# Reading an antibody interface on a bacterial cupin

The target is a cupin from bacteria.

Target sequence: MSGQLGAFRNEYLVTTLRFTESWAGWEQHPQGEEIVCLLSGHVTLIQERDGSEVRTELTRTGEFAVNPLGTWHTADVHCESLVLFITAGEGTQTRPR

Starting antibody Fv, the first template (binder residues carry H: or L:, target residues carry no prefix, and each chain is numbered sequentially): VH: QVQLVQSGSEVKKPGASVTVSCKASGYTSPNYYIHWVRQAPGQGLEWIGWISIYYGFTNYGQKFEDRVSMTRETSISTAYMELRSLRSDDTAVYYCLTRVINENSYVDYWGQGTLVTVSS VL: DIQMTQSPSTLSASVGDRVTITCRASQTINSYLAWYQQKPGKAPNILIYKASNLANGVPARFSGGGSGTEFTLTISGLQPDDFATYYCQQLYSPTSTFGQGTKVEIK

Backbone model:
Amino acid sequence: MSGQLGAFRNEYLVTTLRFTESWAGWEQHPQGEEIVCLLSGHVTLIQERDGSEVRTELTRTGEFAVNPLGTWHTADVHCESLVLFITAGEGTQTRPR
Amino acid sequence: QVQLVQSGSEVKKPGASVTVSCKASGYTSPNYYIHWVRQAPGQGLEWIGWISIYYGFTNYGQKFEDRVSMTRETSISTAYMELRSLRSDDTAVYYCLTRVINENSYVDYWGQGTLVTVSS
Amino acid sequence: DIQMTQSPSTLSASVGDRVTITCRASQTINSYLAWYQQKPGKAPNILIYKASNLANGVPARFSGGGSGTEFTLTISGLQPDDFATYYCQQLYSPTSTFGQGTKVEIK
């Protein structure tokens, strides 16, 4: 995945990903906001805002949340879940949970 | 249950390079990180860097940035740490470790350690 | 890199004592701090994660506190098995760092 997607300049990635496990790391996207939309399953989006964690439950198809510019986020995955992402991918950073 | 098994001890001369391997088993997906930490004899723990197995991204401590490379080979669940331009003060036990996180759980898994001795 | 400074470097105490180890960060790390215990010849074991959460299987006499730049590990009712070296680690920055360690010695 890395390198092939790293050529995005001023573009958005639209992708659907399947998860069965909670994320092992945090991500942040310095070039734009990210839309996280649940297609099926149950995901808790966790965002670091102002020194604390803000949790958003996604439980119904079409529910979405927005990761603001530069906001570190991760997710707990409660069952097999399908999630649509719309992401400004240039310069994405990650760190372990 | 996750297990990390490291390659065997190494003896090197100053100026050489060493590569330590770390084979992971017991994961159900490639969504994990491998950290590398060393401990010189009688000294404290020193973080070297991490690699994300899924993405291949790396981050290194400033002290090591010019001399270390971390890679992985996902088909055999193995991470590698190469340290170049070895000096005698690089003599240490090198550990790999990972963390498995669930909703109510934080668990560390450490490799057995690899002694690297650098002497003339 | 974020510098982590532990104090004291060495601590002598008796069984039953309450001991406190301090870890200070050079900038805020919010609550992304772990504490480890290491016994001679062994790899470290995690004690505390996210500053104050007790790891599985760790005795309740261990507790963690603090946020921002100043953190503590407290052992209430020191036991012989607690003779070890303790390390803090920040996990806030992509480039993680350890404190230099605190050796706890039984008097």

Every structure and every binding outcome here is computed, not measured, so experiments might disagree.

## CDR-L3, CDR-H1 and the tip of CDR-H3

Problem: This step makes the mutations H:R99Q/L:Y92D. In the template, H:R99 in CDR-H3 has no lasting contact with the target, while L:Y92 in CDR-L3 forms a hydrogen bond from its backbone to R95. Is the H:R99Q/L:Y92D variant predicted to bind the target more or less avidly than the template?

Solution: Less avidly, by prediction, so the template stays. L:D92 keeps the backbone hydrogen bond to R95 but now sits near E48, and H:Q99 only grazes A24. H:Y33 also loses its hydrogen bond to T94 and its contacts with R95 and P96. Repulsion between the two acids, L:D92 and E48, is a likely contributor.

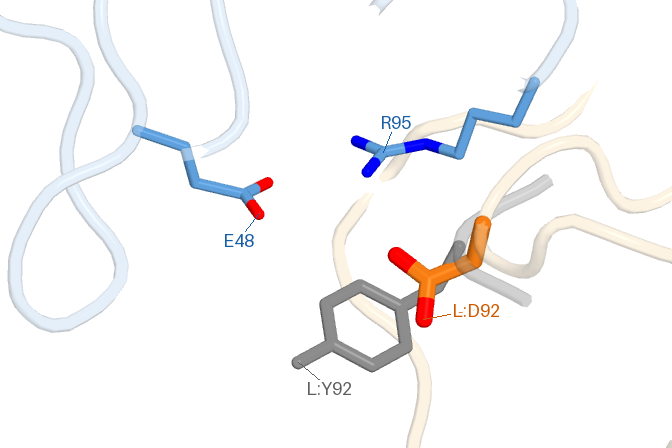
Close-up of L:Y92D with target residues E48 and R95; the old side chain is gray, the new one orange and the target blue. Here and below, any dashes link polar atoms that lie close in one sampled model; the discussion ignores those that don't recur across predictions.

Problem: The next step is H:Y32A/H:I101L. H:Y32 in CDR-H1 lightly touches A24, and H:I101 in CDR-H3 lies against R97. Is H:Y32A/H:I101L tolerated without loss of predicted affinity?

Solution: No, some predicted affinity is lost, and the template is kept. H:A32 still touches A24 lightly, and H:L101 reaches both A24 and R97. These contacts look no poorer than before, so they do not explain the loss.

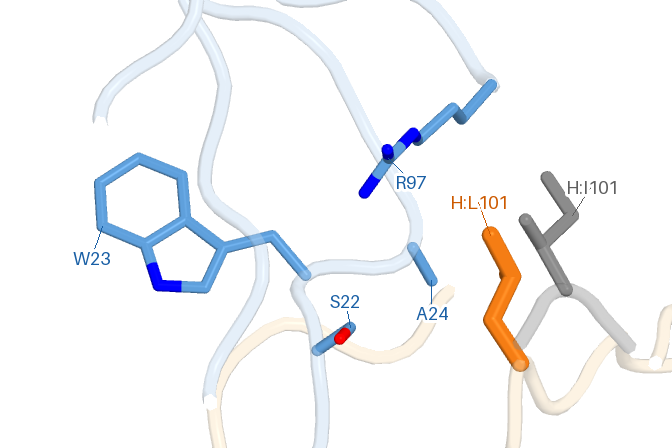
Close-up of H:I101L with target residues S22, W23, A24 and R97.

Problem: Now H:Y33F/H:R99P. H:Y33 in CDR-H1 lies against A24, G25, R95 and P96 and hydrogen-bonds to T94; H:R99 has no lasting contact. Should H:Y33F/H:R99P be considered a gain-of-binding variant by prediction?

Solution: No, it is predicted to lose binding, and the template does not change. H:F33 covers the same residues and also lies against T94, but the hydrogen bond there is gone. H:P99 touches nothing, and L:P94 loses its contact with R95. The contacts do not settle which mutation is responsible.

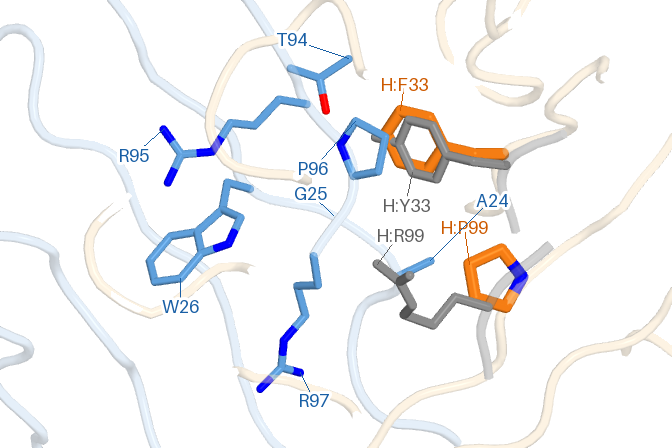
Close-up of H:Y33F and H:R99P with target residues A24, G25, W26, T94, R95, P96 and R97.

Problem: This step changes two CDR-H1 residues, H:N31I/H:Y33N. H:N31 lightly touches W23 and A24, while H:Y33 has the broad contacts and the T94 hydrogen bond described above. Up, down or flat: predicted binding after H:N31I/H:Y33N?

Solution: Flat, by prediction, and the template stays in place. H:I31 settles against L17 and F19, whereas H:N33 only brushes A24 and G25. H:Y54 now meets L17, H:V100 meets E21, and H:N59 hydrogen-bonds to T94. The new nonpolar contacts probably offset the lost aromatic ones.

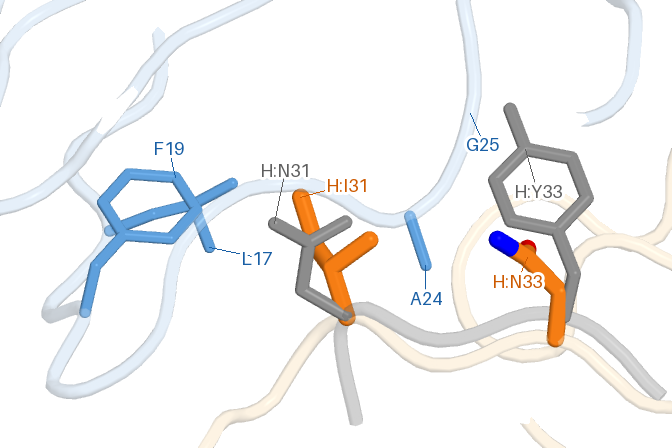
Close-up of H:Y33N and H:N31I with target residues L17, F19, A24 and G25, the old binder laid onto the new pose.

Problem: Consider H:T28V/H:Y106S. H:T28 in CDR-H1 hydrogen-bonds to E21, and H:Y106 in CDR-H3 hydrogen-bonds to the backbone of R97. Is predicted binding preserved in the H:T28V/H:Y106S variant?

Solution: Yes, it is essentially preserved in the prediction, though with no gain to carry forward. Neither H:V28 nor H:S106 keeps a lasting contact with the target. The two lost hydrogen bonds therefore seem to matter little here, at least when lost together.

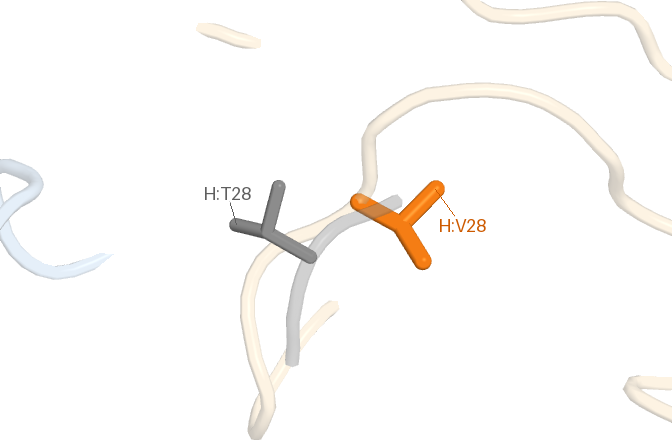
Close-up of H:T28V, the old binder laid onto the new pose, with no target residue close enough to be drawn.

Problem: This step pairs H:Y33F with L:P94E. H:Y33 has the same contacts as before, and L:P94 in CDR-L3 lies against R95. What is the best estimate: does H:Y33F/L:P94E strengthen, weaken or preserve binding?

Solution: It strengthens binding, by this prediction, and the variant becomes the template. H:F33 lies against A24, G25, T94, R95 and P96, without the hydrogen bond to T94. L:E94 only skims W72 and R95, but its negative charge near a positive arginine is plausibly favorable. Since the two mutations arrive together, neither can claim the gain.

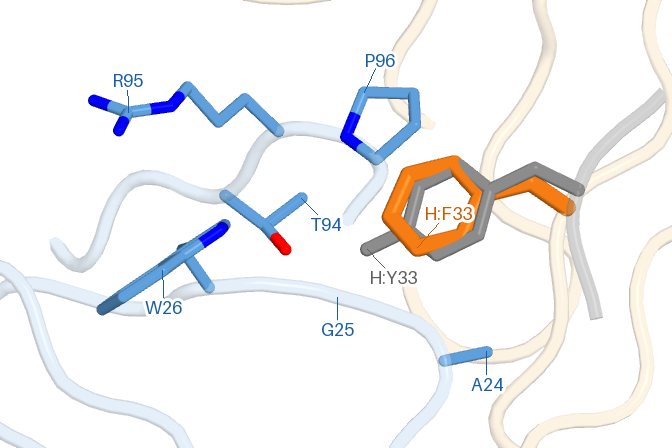
Close-up of H:Y33F with target residues A24, G25, W26, T94, R95 and P96.

## CDR-H3 and its neighbors

Problem: Two larger aromatics come in with H:I101Y/L:Y32W. H:I101 lies against S22 and R97. L:Y32 in CDR-L1 lies against W26 and hydrogen-bonds to E48 and E53. Is this variant predicted to bind more or less avidly than the template?

Solution: Far less avidly, by prediction, so the template holds. H:Y101 contacts R97 and hydrogen-bonds to its backbone, but leaves S22. L:W32 lies against W26, E48 and R95 and keeps a hydrogen bond to E48, but not the one to E53. Losing that polar contact with an acid may be part of the cost.

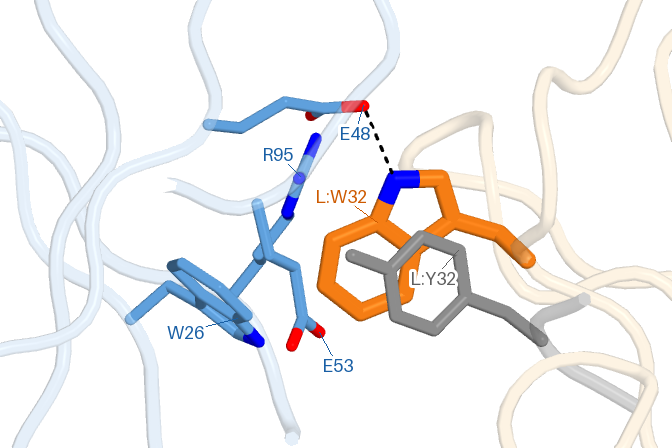
Close-up of L:Y32W with target residues W26, E48, E53 and R95.

Problem: Next comes H:V100I/H:E103L, both in CDR-H3. H:V100 has no lasting target contact, while H:E103 lies against H78 and hydrogen-bonds to it. Is H:V100I/H:E103L tolerated without loss of predicted affinity?

Solution: Yes, and predicted affinity improves, so this variant is the new template. H:I100 still touches nothing, while H:L103 lies against D76 and H78. Nearby, H:R99 gains a hydrogen bond to the backbone of R97, and H:Y106 lies against R97. Taking a negative charge away from the neighborhood of D76 probably helps.

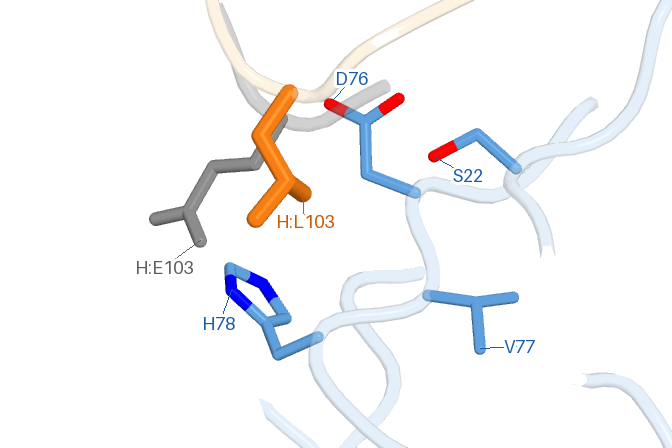
Close-up of H:E103L with target residues S22, D76, V77 and H78.

Problem: This step introduces two acids, H:Y27E/H:I101E. H:Y27 in CDR-H1 has no lasting contact, and H:I101 lies against S22 and R97. Should H:Y27E/H:I101E be considered a gain-of-binding variant by prediction?

Solution: No, it is predicted to lose binding, and the template remains. The pose shifts: H:E27 ends up near E21, and H:E101 only skims S22 and R97. H:P30 meets F19, H:Y55 meets T92 and H:N31 hydrogen-bonds to T94, but H:R99 and H:Y106 lose their contacts with R97, and L:Y32 leaves W26. Repulsion between H:E27 and E21 is a likely factor.

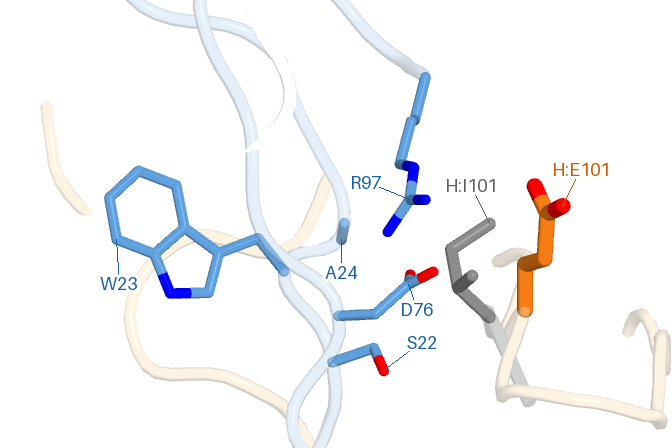
Close-up of H:I101E with target residues S22, W23, A24, D76 and R97.

Problem: Consider H:Y106K/L:E94A. H:Y106 lies against R97, and L:E94 lightly touches W72, Q93 and R95. Up, down or flat: predicted binding after H:Y106K/L:E94A?

Solution: Down, by prediction, and the template is unchanged. H:K106 hydrogen-bonds to the backbone of R97, L:A94 reaches nothing, and H:R99 loses its own hydrogen bond to that backbone. Charge offers a likely reason: a positive lysine arrives beside R97, and a negative glutamate leaves the side of R95.

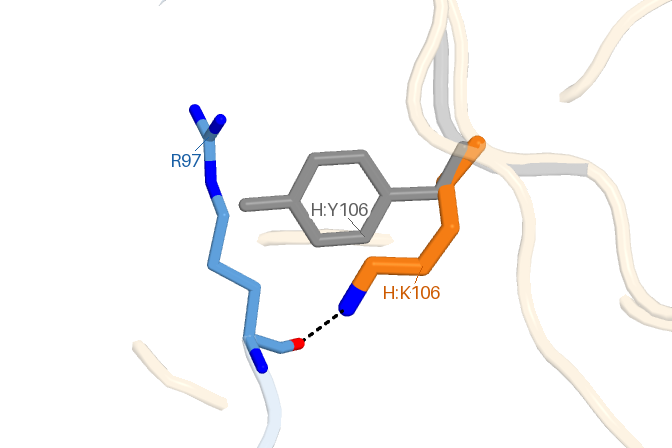
Close-up of H:Y106K with target residue R97.

## Where heavy and light loops share the surface

Problem: Now H:F33L/L:E94P. H:F33 lies against A24, G25, T94, R95 and P96, and L:E94 lightly touches W72, Q93 and R95. Is predicted binding preserved in the H:F33L/L:E94P variant?

Solution: No, it is greatly reduced in the prediction, so the template stays. H:L33 keeps only P96, while L:P94 lies against W72 and R95. New contacts appear from H:F57 to T92, from the backbone of H:I101 to that of S22, and from H:Y106 to the backbone of R97. Losing the negative charge near R95 may contribute, alongside the narrower reach of H:L33.

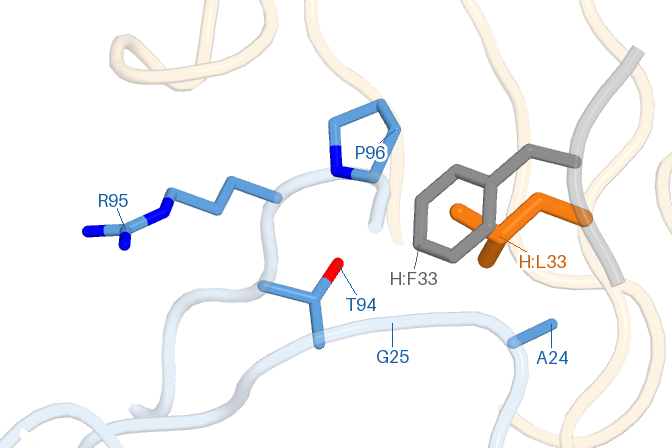
Close-up of H:F33L with target residues A24, G25, T94, R95 and P96.

Problem: This step is H:L103T/L:L91Y. H:L103 lies against D76 and H78, and L:L91 in CDR-L3 lightly touches P96 and R97. What is the best estimate: does the variant strengthen, weaken or preserve binding?

Solution: It preserves binding, by this prediction, and the template carries on. H:T103 hydrogen-bonds to R55 and D76, and its backbone also bonds to D76. L:Y91 only grazes R97, while L:N30 gains a hydrogen bond to the backbone of G51. H:Y55, H:R99 and H:I101 lose contacts with E27, R97 and S22 respectively, so gains and losses may cancel.

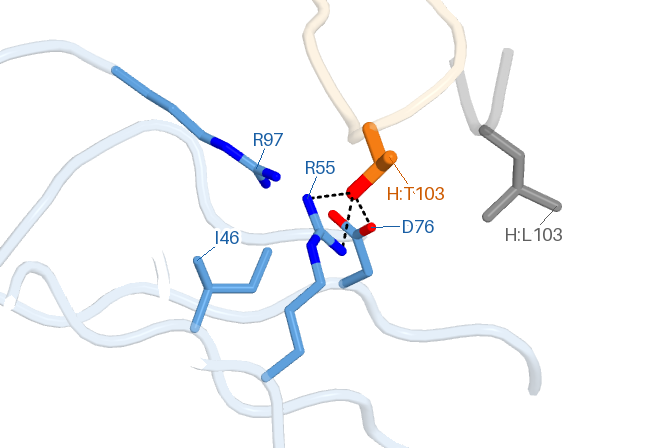
Close-up of H:L103T with target residues I46, R55, D76 and R97, the old binder laid onto the new pose.

Problem: Next is H:F33Y/H:I101G. H:F33 has its five-residue contact, from A24 and G25 to T94, R95 and P96, and H:I101 lies against S22 and R97. Is this variant predicted to bind more or less avidly than the template?

Solution: Far less avidly, by prediction, and the template is retained. The modelled pose is too uncertain to assign contacts to either new residue. Glycine has no side chain with which to cover S22 and R97, which may matter, but the evidence goes no further.

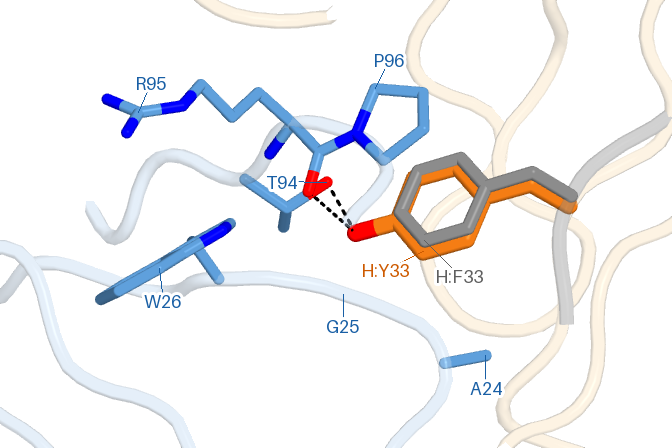
Close-up of H:F33Y with target residues A24, G25, W26, T94, R95 and P96.

Problem: Two light-chain mutations follow, L:Y32W/L:S93H. L:Y32 lies against W26 and E48 and hydrogen-bonds to E48 and E53; L:S93 in CDR-L3 lightly touches R95. Is L:Y32W/L:S93H tolerated without loss of predicted affinity?

Solution: No, much predicted affinity is lost, and the template stands. L:W32 keeps only W26, while L:H93 lies against R95 and H:Y55 meets T92. H:R99 and H:Y106 lose their contacts with R97. The missing hydrogen bonds to E48 and E53 are a plausible reason.

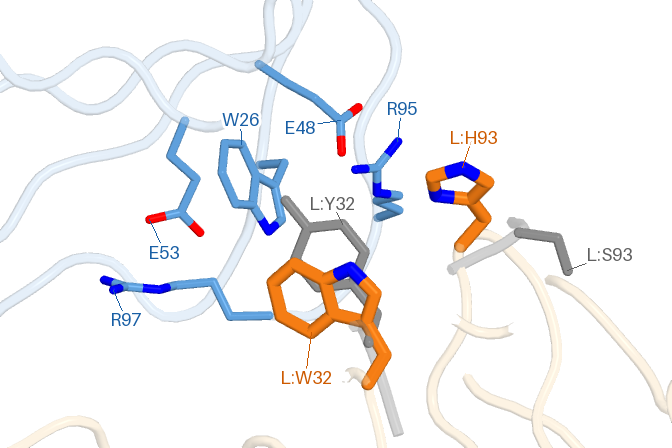
Close-up of L:Y32W and L:S93H with target residues W26, E48, E53, R95 and R97.

Problem: This step is H:S29F/H:N104Y. H:S29 in CDR-H1 lightly touches E21, and H:N104 in CDR-H3 has no lasting contact. Should H:S29F/H:N104Y be considered a gain-of-binding variant by prediction?

Solution: Yes, it is predicted to gain binding, and it becomes the template. Neither H:F29 nor H:Y104 touches the target lastingly. Instead, H:Y32 gains a hydrogen bond to E21 and lies against A24, while H:F57 leaves T94. Any benefit from the new aromatics would be indirect, and the contacts do not show how it arises.

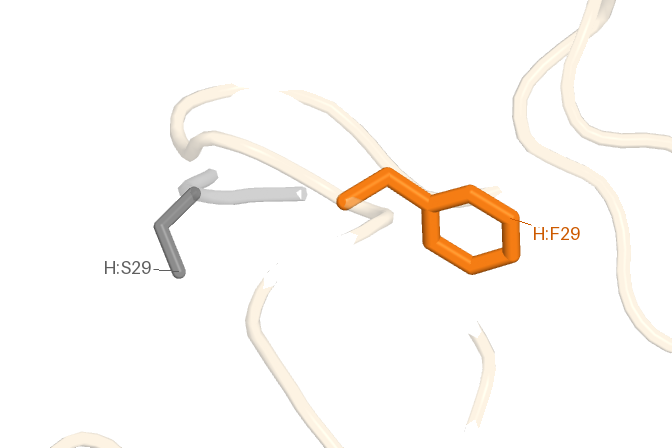
Close-up of H:S29F, the old binder laid onto the new pose, with no target residue close enough to be drawn.

## The final complex

That last template is the best design overall, and it is predicted to bind far better than the starting antibody. It carries H:S29F/H:Y33F/H:V100I/H:E103L/H:N104Y and L:P94E.

Final design: VH: QVQLVQSGSEVKKPGASVTVSCKASGYTFPNYFIHWVRQAPGQGLEWIGWISIYYGFTNYGQKFEDRVSMTRETSISTAYMELRSLRSDDTAVYYCLTRIINLYSYVDYWGQGTLVTVSS VL: DIQMTQSPSTLSASVGDRVTITCRASQTINSYLAWYQQKPGKAPNILIYKASNLANGVPARFSGGGSGTEFTLTISGLQPDDFATYYCQQLYSETSTFGQGTKVEIK

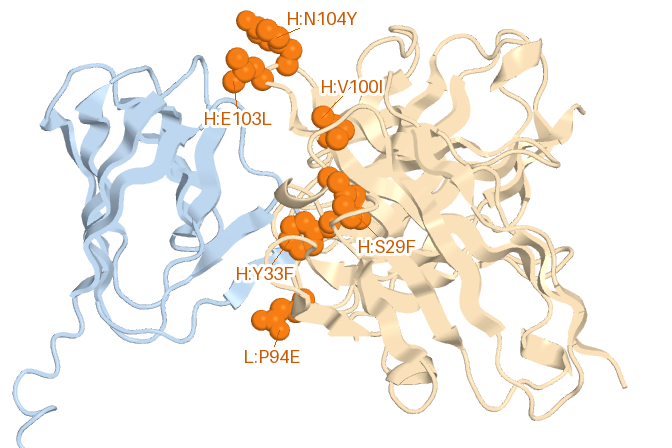
The whole final complex, with the target pale blue, the binder pale orange and the side chains that differ from the start shown as orange spheres.

## What this target wants from a binder

The predictions favor an aromatic residue at H:33, where F lies across A24, G25, T94, R95 and P96. The case is not closed: Y33F loses beside R99P and wins beside P94E, and N33 holds level beside I31.

At H:101, they favor keeping isoleucine against S22 and R97. Leucine, tyrosine, glutamate and glycine all accompany losses, though always with a second mutation.

At L:32, they favor tyrosine, which combines contact with W26 and hydrogen bonding to the acids E48 and E53. Tryptophan accompanies a large loss with two different partners.

Charge is the most useful guide. An acid at L:94, near R95, is in the better-predicted variant each time that position changes, though never alone. Acids look unwise near E21 or E48, as with H:E27 and L:D92, and so does a lysine at H:106 beside R97. Near D76, uncharged residues at H:103 look suitable: leucine accompanies a gain, and threonine holds level.

Some contacts look expendable. Losing the hydrogen bonds of H:T28 and H:Y106 together leaves predicted binding flat. H:R99 is best kept, since both replacements accompany losses. The gain with H:F29 and H:Y104 is a reminder that residues without lasting target contact can still matter in the prediction.